# Reading a nanobody interface with ClpS

ClpS is a bacterial adapter protein that delivers substrates to the ATP-dependent Clp protease. The site considered here combines a loop carrying aspartates and a tyrosine with neighboring helices that offer methionines and other hydrophobic side chains.

Target sequence: MANEFEVELDNDVKLEEPKKYKVFLLNDDYSTMDFVIDVLVKVFRKSQDEAAQIMLNIHNKGKELCGVYTHEIAATKVAQVTTMAREKGFPLKAIMEEE

Starting nanobody: EVQLVESGGGLVQPGGSLRLSCAASGFKFKFYLDSWVRQAPGKGLEWIGRIDYFLNTAYNPSLESLVTISRDNSKNTLYLQMNSLRAEDTATYYCAREPMRLGPGLPGRFDYWGQGTTVTVSS

Every structure and binding outcome here is a computed prediction, and none comes from an assay. Numbering is sequential along each chain, not an antibody scheme. All substitutions are in the nanobody, and each mutant is compared with its parent, the best design so far.

At the start, the nanobody's third binding loop, CDR3, runs along target residues 27 to 33. Its Met100, Leu102 and Gly103 make backbone hydrogen bonds with the backbones of target Met33, Ser31 and Asp28, respectively. Phe31 in CDR1 and Phe54 in CDR2 rest against the target helices.

## CDR3 along the target loop

The first mutant, with leucine in place of Pro99 and tyrosine in place of Met100, ranks lower. In the parent, Pro99 rests on target Thr32, while Met100 lies against target Met33 and pairs with its backbone. The mutant cannot be placed reliably, so its contacts are unknown. Losing proline's rigidity or adding bulk could disturb the pairing.

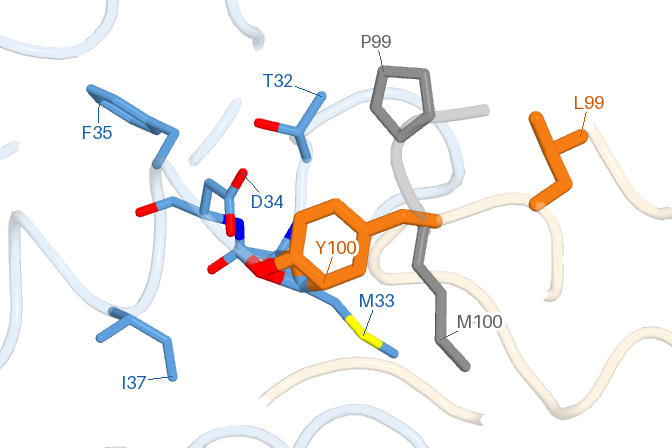
Leucine in place of Pro99 and tyrosine in place of Met100 near target Thr32, Met33 and Asp34, with old side chains gray, new ones orange and target residues blue. Each close-up shows one of several predicted models, with close polar atoms joined by dashes; the discussion ignores those that don't recur across predictions.

Tryptophan in place of Arg101 with lysine in place of Gly103 gives a predicted loss. Arg101 lies across target Tyr30 and Thr32 and hydrogen-bonds to the tyrosine's backbone, while Gly103 pairs with target Asp28. No dependable complex emerges for the mutant. Glycine allows backbone shapes that other residues resist, so the lysine may strain the loop, though the large tryptophan could also contribute.

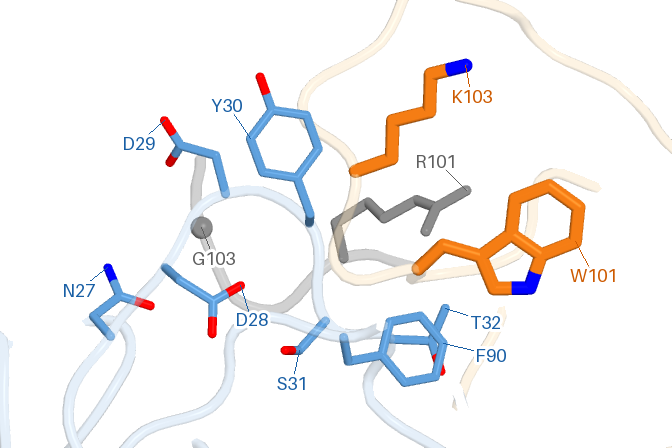
Tryptophan in place of Arg101 and lysine in place of Gly103, laid onto the parent's pose near target Asp28, Tyr30 and Thr32.

With aspartate in place of both Arg101 and Leu106, the design ranks far lower. Both original side chains touch target Tyr30, and the mutant's position is uncertain. Short carboxylates offer an aromatic ring little surface, and they may be repelled by target Asp28 and Asp29 nearby.

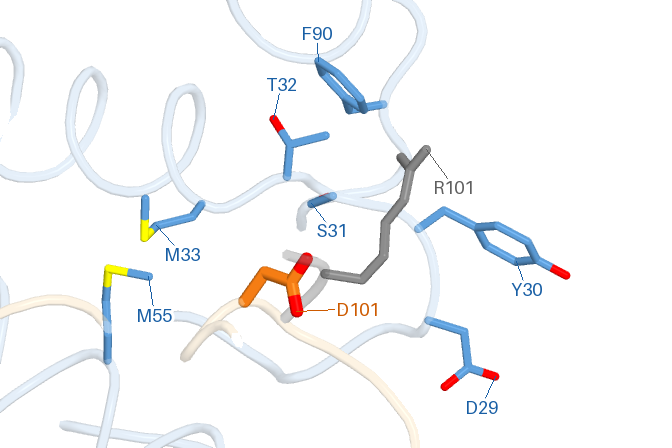
Aspartate in place of Arg101, with target Asp29, Tyr30 and Thr32.

## Where the loop meets the helices

Asparagine in place of Phe54 plus tyrosine in place of Leu102 brings a large predicted loss. Phe54 covers target Met33, Leu56 and His59, and Leu102 tucks among target Asn27, Val36 and Ile58. There is no trustworthy model of the new contacts. Lost hydrophobic cover and crowding by tyrosine are both plausible causes.

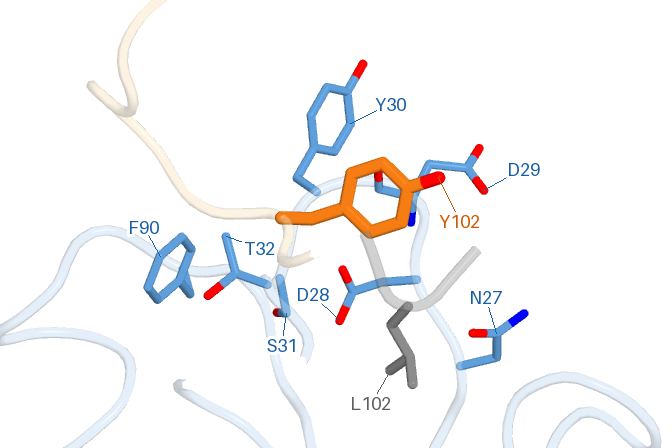
Tyrosine in place of Leu102, laid onto the parent's pose near target Asn27, Asp28 and Ser31.

A mutant carrying lysine in place of Phe31 and arginine in place of Gly103 ranks far lower. The parent's Phe31 sits on target Met33, Ile37 and Met55, a greasy patch that should suit a charged amine poorly. Arginine also removes the glycine that pairs with target Asp28. Either could be responsible, and the mutant has no clear binding position to inspect.

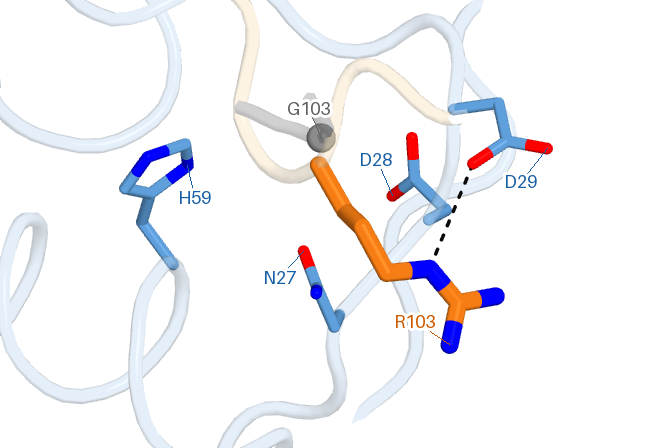
Arginine in place of Gly103, with target Asn27, Asp28, Asp29 and His59.

Putting lysine in place of Tyr32, serine in place of Arg101 and tyrosine in place of Pro104 yields a predicted loss. In the parent, Tyr32 hydrogen-bonds to target Asp34, Arg101 covers target Tyr30 and Thr32, and Pro104 only grazes target Asp29 and His59. Serine may be too small to supply that cover, but the new complex is too uncertain to separate the effects.

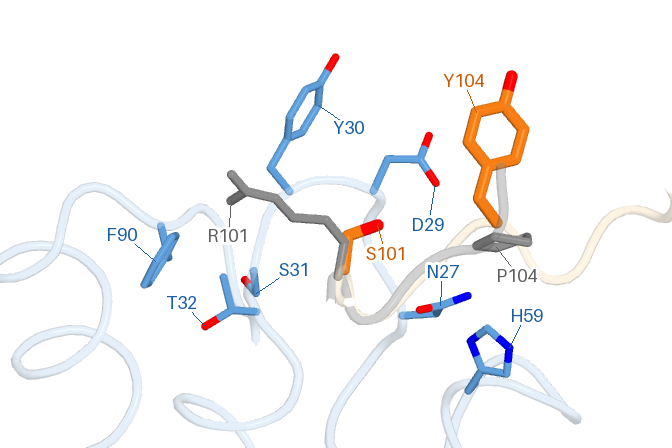
Serine in place of Arg101 and tyrosine in place of Pro104, with target Asp29, Tyr30, Thr32 and His59.

The combination of alanine in place of Pro99 and tyrosine in place of Arg101 ranks lower. Both original residues lean on target Thr32, and their replacements cannot be located with confidence. Proline may help hold CDR3 in shape, although it is again replaced alongside another contact residue.

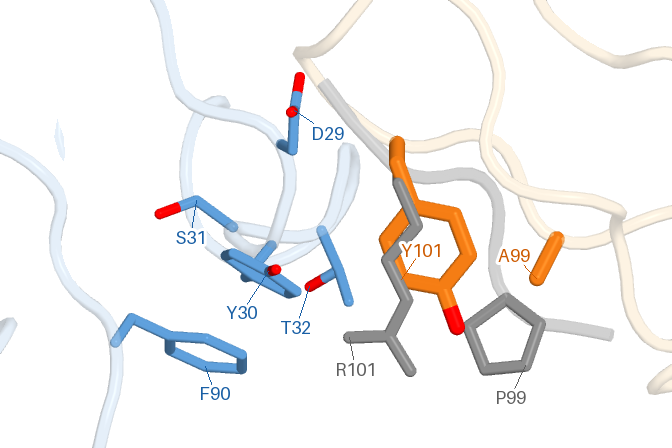
Alanine in place of Pro99 and tyrosine in place of Arg101, with target Tyr30, Ser31 and Thr32.

Valine in place of Arg101 with isoleucine in place of Leu102 leaves the ranking about level, so the starting design remains the parent. Val101 gives up arginine's hydrogen bond and its contact with target Thr32, but touches target Asp29 and Tyr30. Ile102 fills leucine's spot, keeps the backbone's bonds to target Ser31 and His59, and reaches additional neighbors, including target Met55. Nanobody Tyr53 also meets target Leu56. Arginine appears replaceable, at least when the surrounding packing holds.

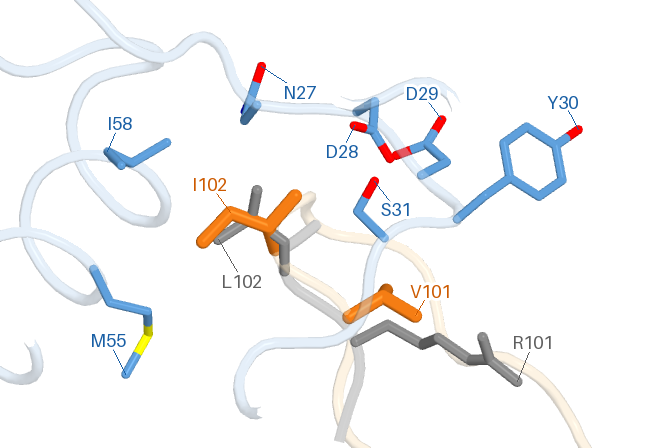
Valine in place of Arg101 and isoleucine in place of Leu102, with target Asn27, Tyr30, Met55 and Ile58.

## The edges of CDR1 and CDR3

Isoleucine in place of Leu33 with arginine in place of Pro104 gives a large predicted gain, and this mutant becomes the parent. Nanobody position 33 has no lasting target contact before or after. Where proline only brushes the surface, Arg104 makes a hydrogen bond through its backbone to target Asp29. Elsewhere, nanobody Lys28 gains salt bridges to target Asp34 and Asp38 and rests on target Ile37.

Proline lacks a backbone NH, so replacing it may supply a missing donor, and positive charge should suit this acidic loop. Yet the earlier mutant containing Tyr104 ranks lower, so removing proline is no guarantee. Ile33 could also contribute by shifting CDR1.

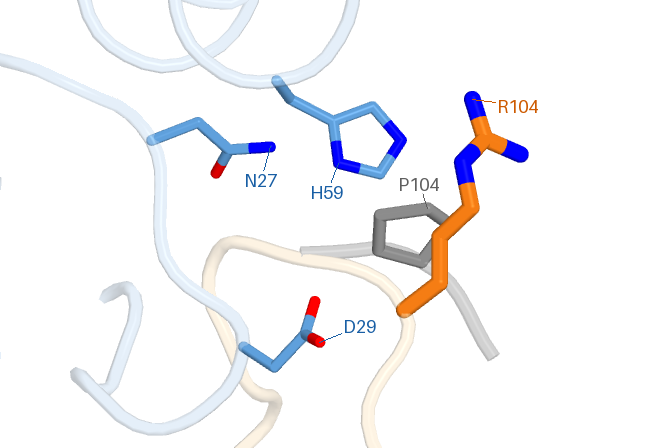
Arginine in place of Pro104, with target Asn27, Asp29 and His59.

With glutamate in place of Phe29, glycine in place of Leu106 and glutamate in place of Asp111, the design ranks higher, and all three are carried forward. None of the replaced residues holds a steady target contact in the parent, where Leu106 has already left target Tyr30. Gly106 now skims target Asp29, and Glu111 stays out of contact.

Glu29 lies against target Asp34, normally an unfavorable meeting of like charges, and nanobody Lys28 loses its salt bridges and packing. However, the backbones of nanobody Lys30 and Phe31 now hydrogen-bond to that same aspartate, which Phe31 also rests against. This arrangement may outweigh the costs, though no single substitution can take the credit.

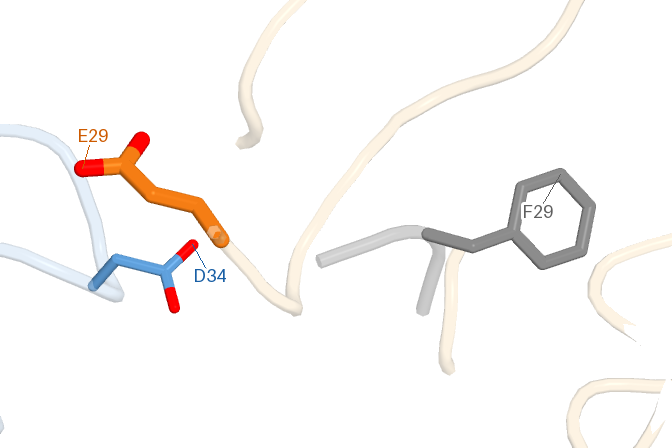
Glutamate in place of Phe29 beside target Asp34, with the old binder laid onto the new pose.

## The hydrophobic center

Isoleucine in place of Lys30 with tyrosine in place of Leu102 ranks far lower. Ile30 keeps the backbone bond to target Asp34. Tyr102 retains leucine's backbone bonds, adds hydrogen bonds to target Asp28 and the backbone of target Leu26, and reaches target Met33 and Leu92.

These contacts do not explain the drop. Both mutants containing Tyr102 fare badly, which suggests that fitting a large ring and its hydroxyl here carries a cost, although neither tests tyrosine alone.

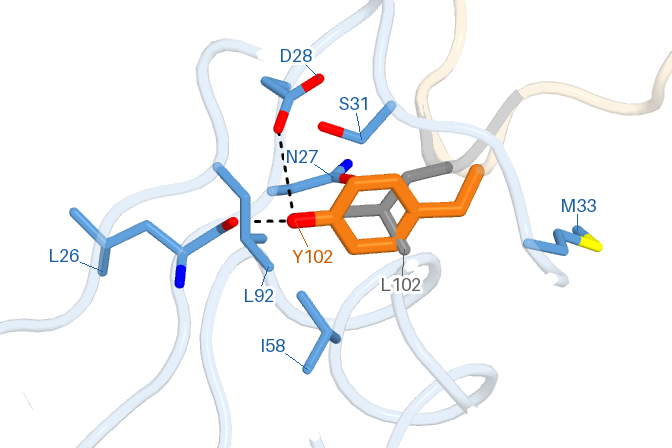
Tyrosine in place of Leu102, with target Leu26, Asp28, Met33, Ile58 and Leu92.

Leucine in place of Phe31 and aspartate in place of Arg101 together produce a large predicted loss. The parent's Phe31 spans target Met33, Asp34, Ile37 and Met55, while Arg101 lies on target Tyr30 and Thr32. The mutant settles into no reliable position. Since leucine remains hydrophobic, the likelier culprit is aspartate beside the acidic loop, in keeping with the earlier Asp101 mutant.

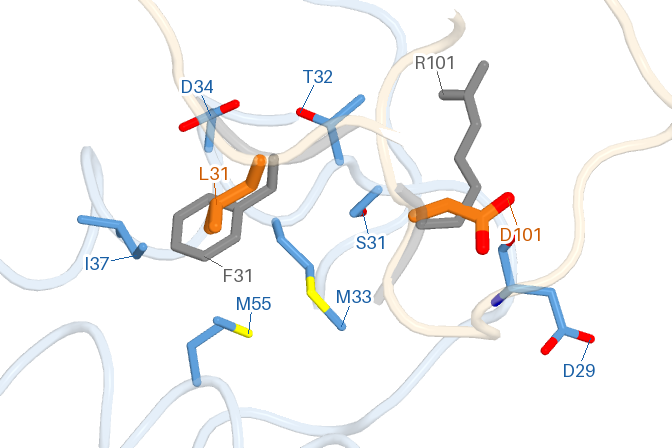
Leucine in place of Phe31 and aspartate in place of Arg101, with target Asp29, Thr32, Met33, Ile37 and Met55.

## The far side of CDR3

Threonine in place of Lys28, glycine in place of Pro107 and leucine in place of Gly108 make little difference to the ranking, and the parent stays. None of these positions steadily touches ClpS before or after, which probably accounts for the tolerance.

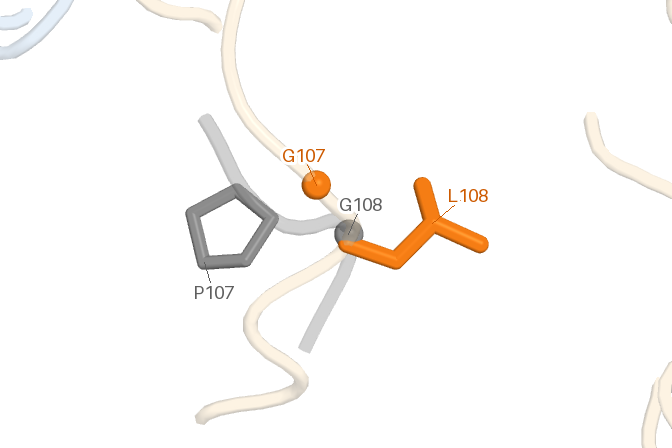
Glycine in place of Pro107 and leucine in place of Gly108, with no target residue close enough to draw.

Histidine in place of both Gly103 and Gly105 is a predicted loss. His103 keeps the backbone pairing with target Asp28 and touches target Asp29, but lacks the bond that the parent's glycine now makes to target Asn27. Nanobody position 105 only grazes target Asp29 either way. Every mutant replacing Gly103 ranks lower, consistent with a turn that prefers glycine, though each carries another substitution.

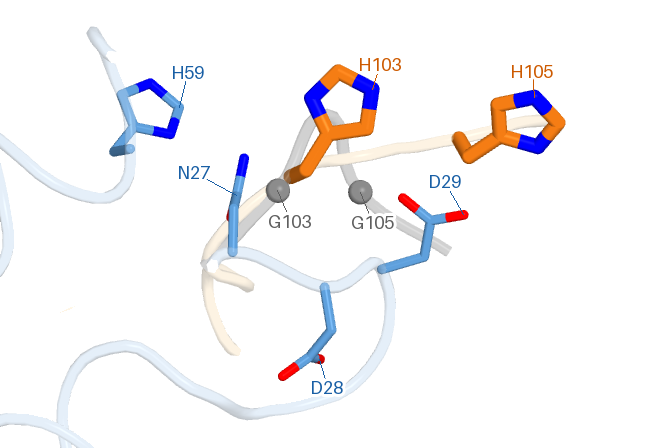
Histidine in place of Gly103 and Gly105, with target Asn27, Asp28, Asp29 and His59.

## Around target Met33 and Tyr30

A mutant with isoleucine in place of Phe31, glycine in place of Glu98 and proline in place of Gly108 roughly ties with the parent and is not kept. Ile31 loses target Ile37 and Met55, but still touches target Met33 and Asp34 and keeps its backbone bond. Nanobody positions 98 and 108 remain without steady contacts, while Arg104 gains a hydrogen bond to the backbone of target His59. A smaller hydrophobic residue seems workable at position 31, perhaps helped by that new bond.

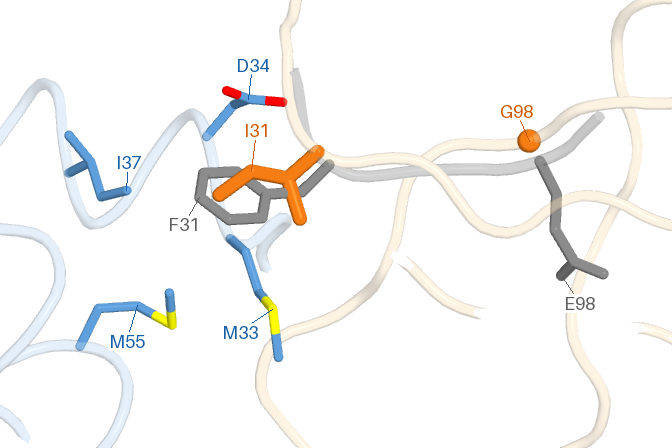
Isoleucine in place of Phe31 and glycine in place of Glu98, with target Met33, Asp34, Ile37 and Met55.

Lysine in place of Arg101 with isoleucine in place of Gly106 is essentially neutral, so the parent is retained. Lys101 still lies across target Tyr30 and Thr32 but lacks arginine's hydrogen bond, and Ile106 loses only a glancing contact with target Asp29. As with Val101, packing against the target's tyrosine seems to matter more than that bond.

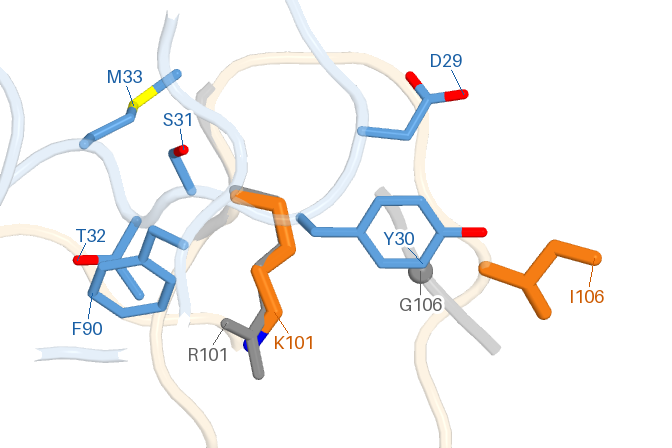
Lysine in place of Arg101 and isoleucine in place of Gly106, with target Asp29, Tyr30 and Thr32.

## The interface as a whole

The best design has glutamate in place of Phe29, isoleucine in place of Leu33, arginine in place of Pro104, glycine in place of Leu106 and glutamate in place of Asp111. It ranks far higher than the start, and its interface is predicted with moderate confidence.

Final nanobody: EVQLVESGGGLVQPGGSLRLSCAASGFKEKFYIDSWVRQAPGKGLEWIGRIDYFLNTAYNPSLESLVTISRDNSKNTLYLQMNSLRAEDTATYYCAREPMRLGRGGPGRFEYWGQGTTVTVSS

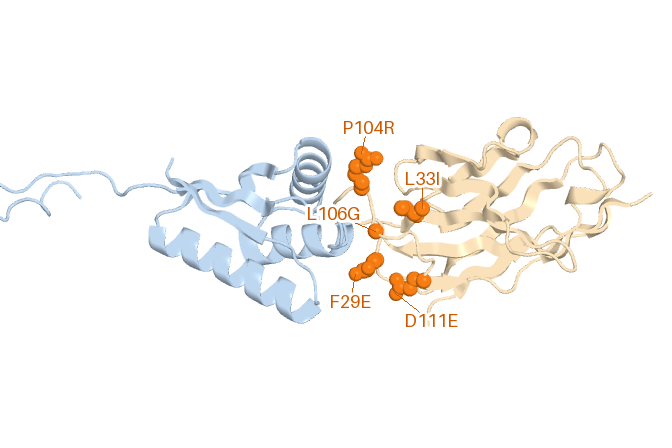
The whole final complex, with ClpS pale blue, the nanobody pale orange and side chains that differ from the start as orange spheres.

The predictions favor a CDR3 whose residues 99 to 104 follow the target loop and bond to it largely through their backbone. Because substitutions always come in groups here, individual preferences are inferences. They point to keeping Pro99 and Met100 against target Thr32 and Met33, with arginine, lysine or valine at 101 to touch target Tyr30. Leucine or isoleucine suits 102, glycine suits 103, and arginine at 104 offers a backbone bond to target Asp29.

On the helices, the models favor a hydrophobic residue at nanobody position 31, Phe54 over target Met33 and Leu56, and a CDR1 backbone that reaches target Asp34. Nanobody positions 28, 107 and 108 appear tolerant in that arrangement. The predictions argue against aspartate at 101, tyrosine at 102 and bulky residues at 103, and more tentatively against charged or polar replacements for Phe31 and Phe54.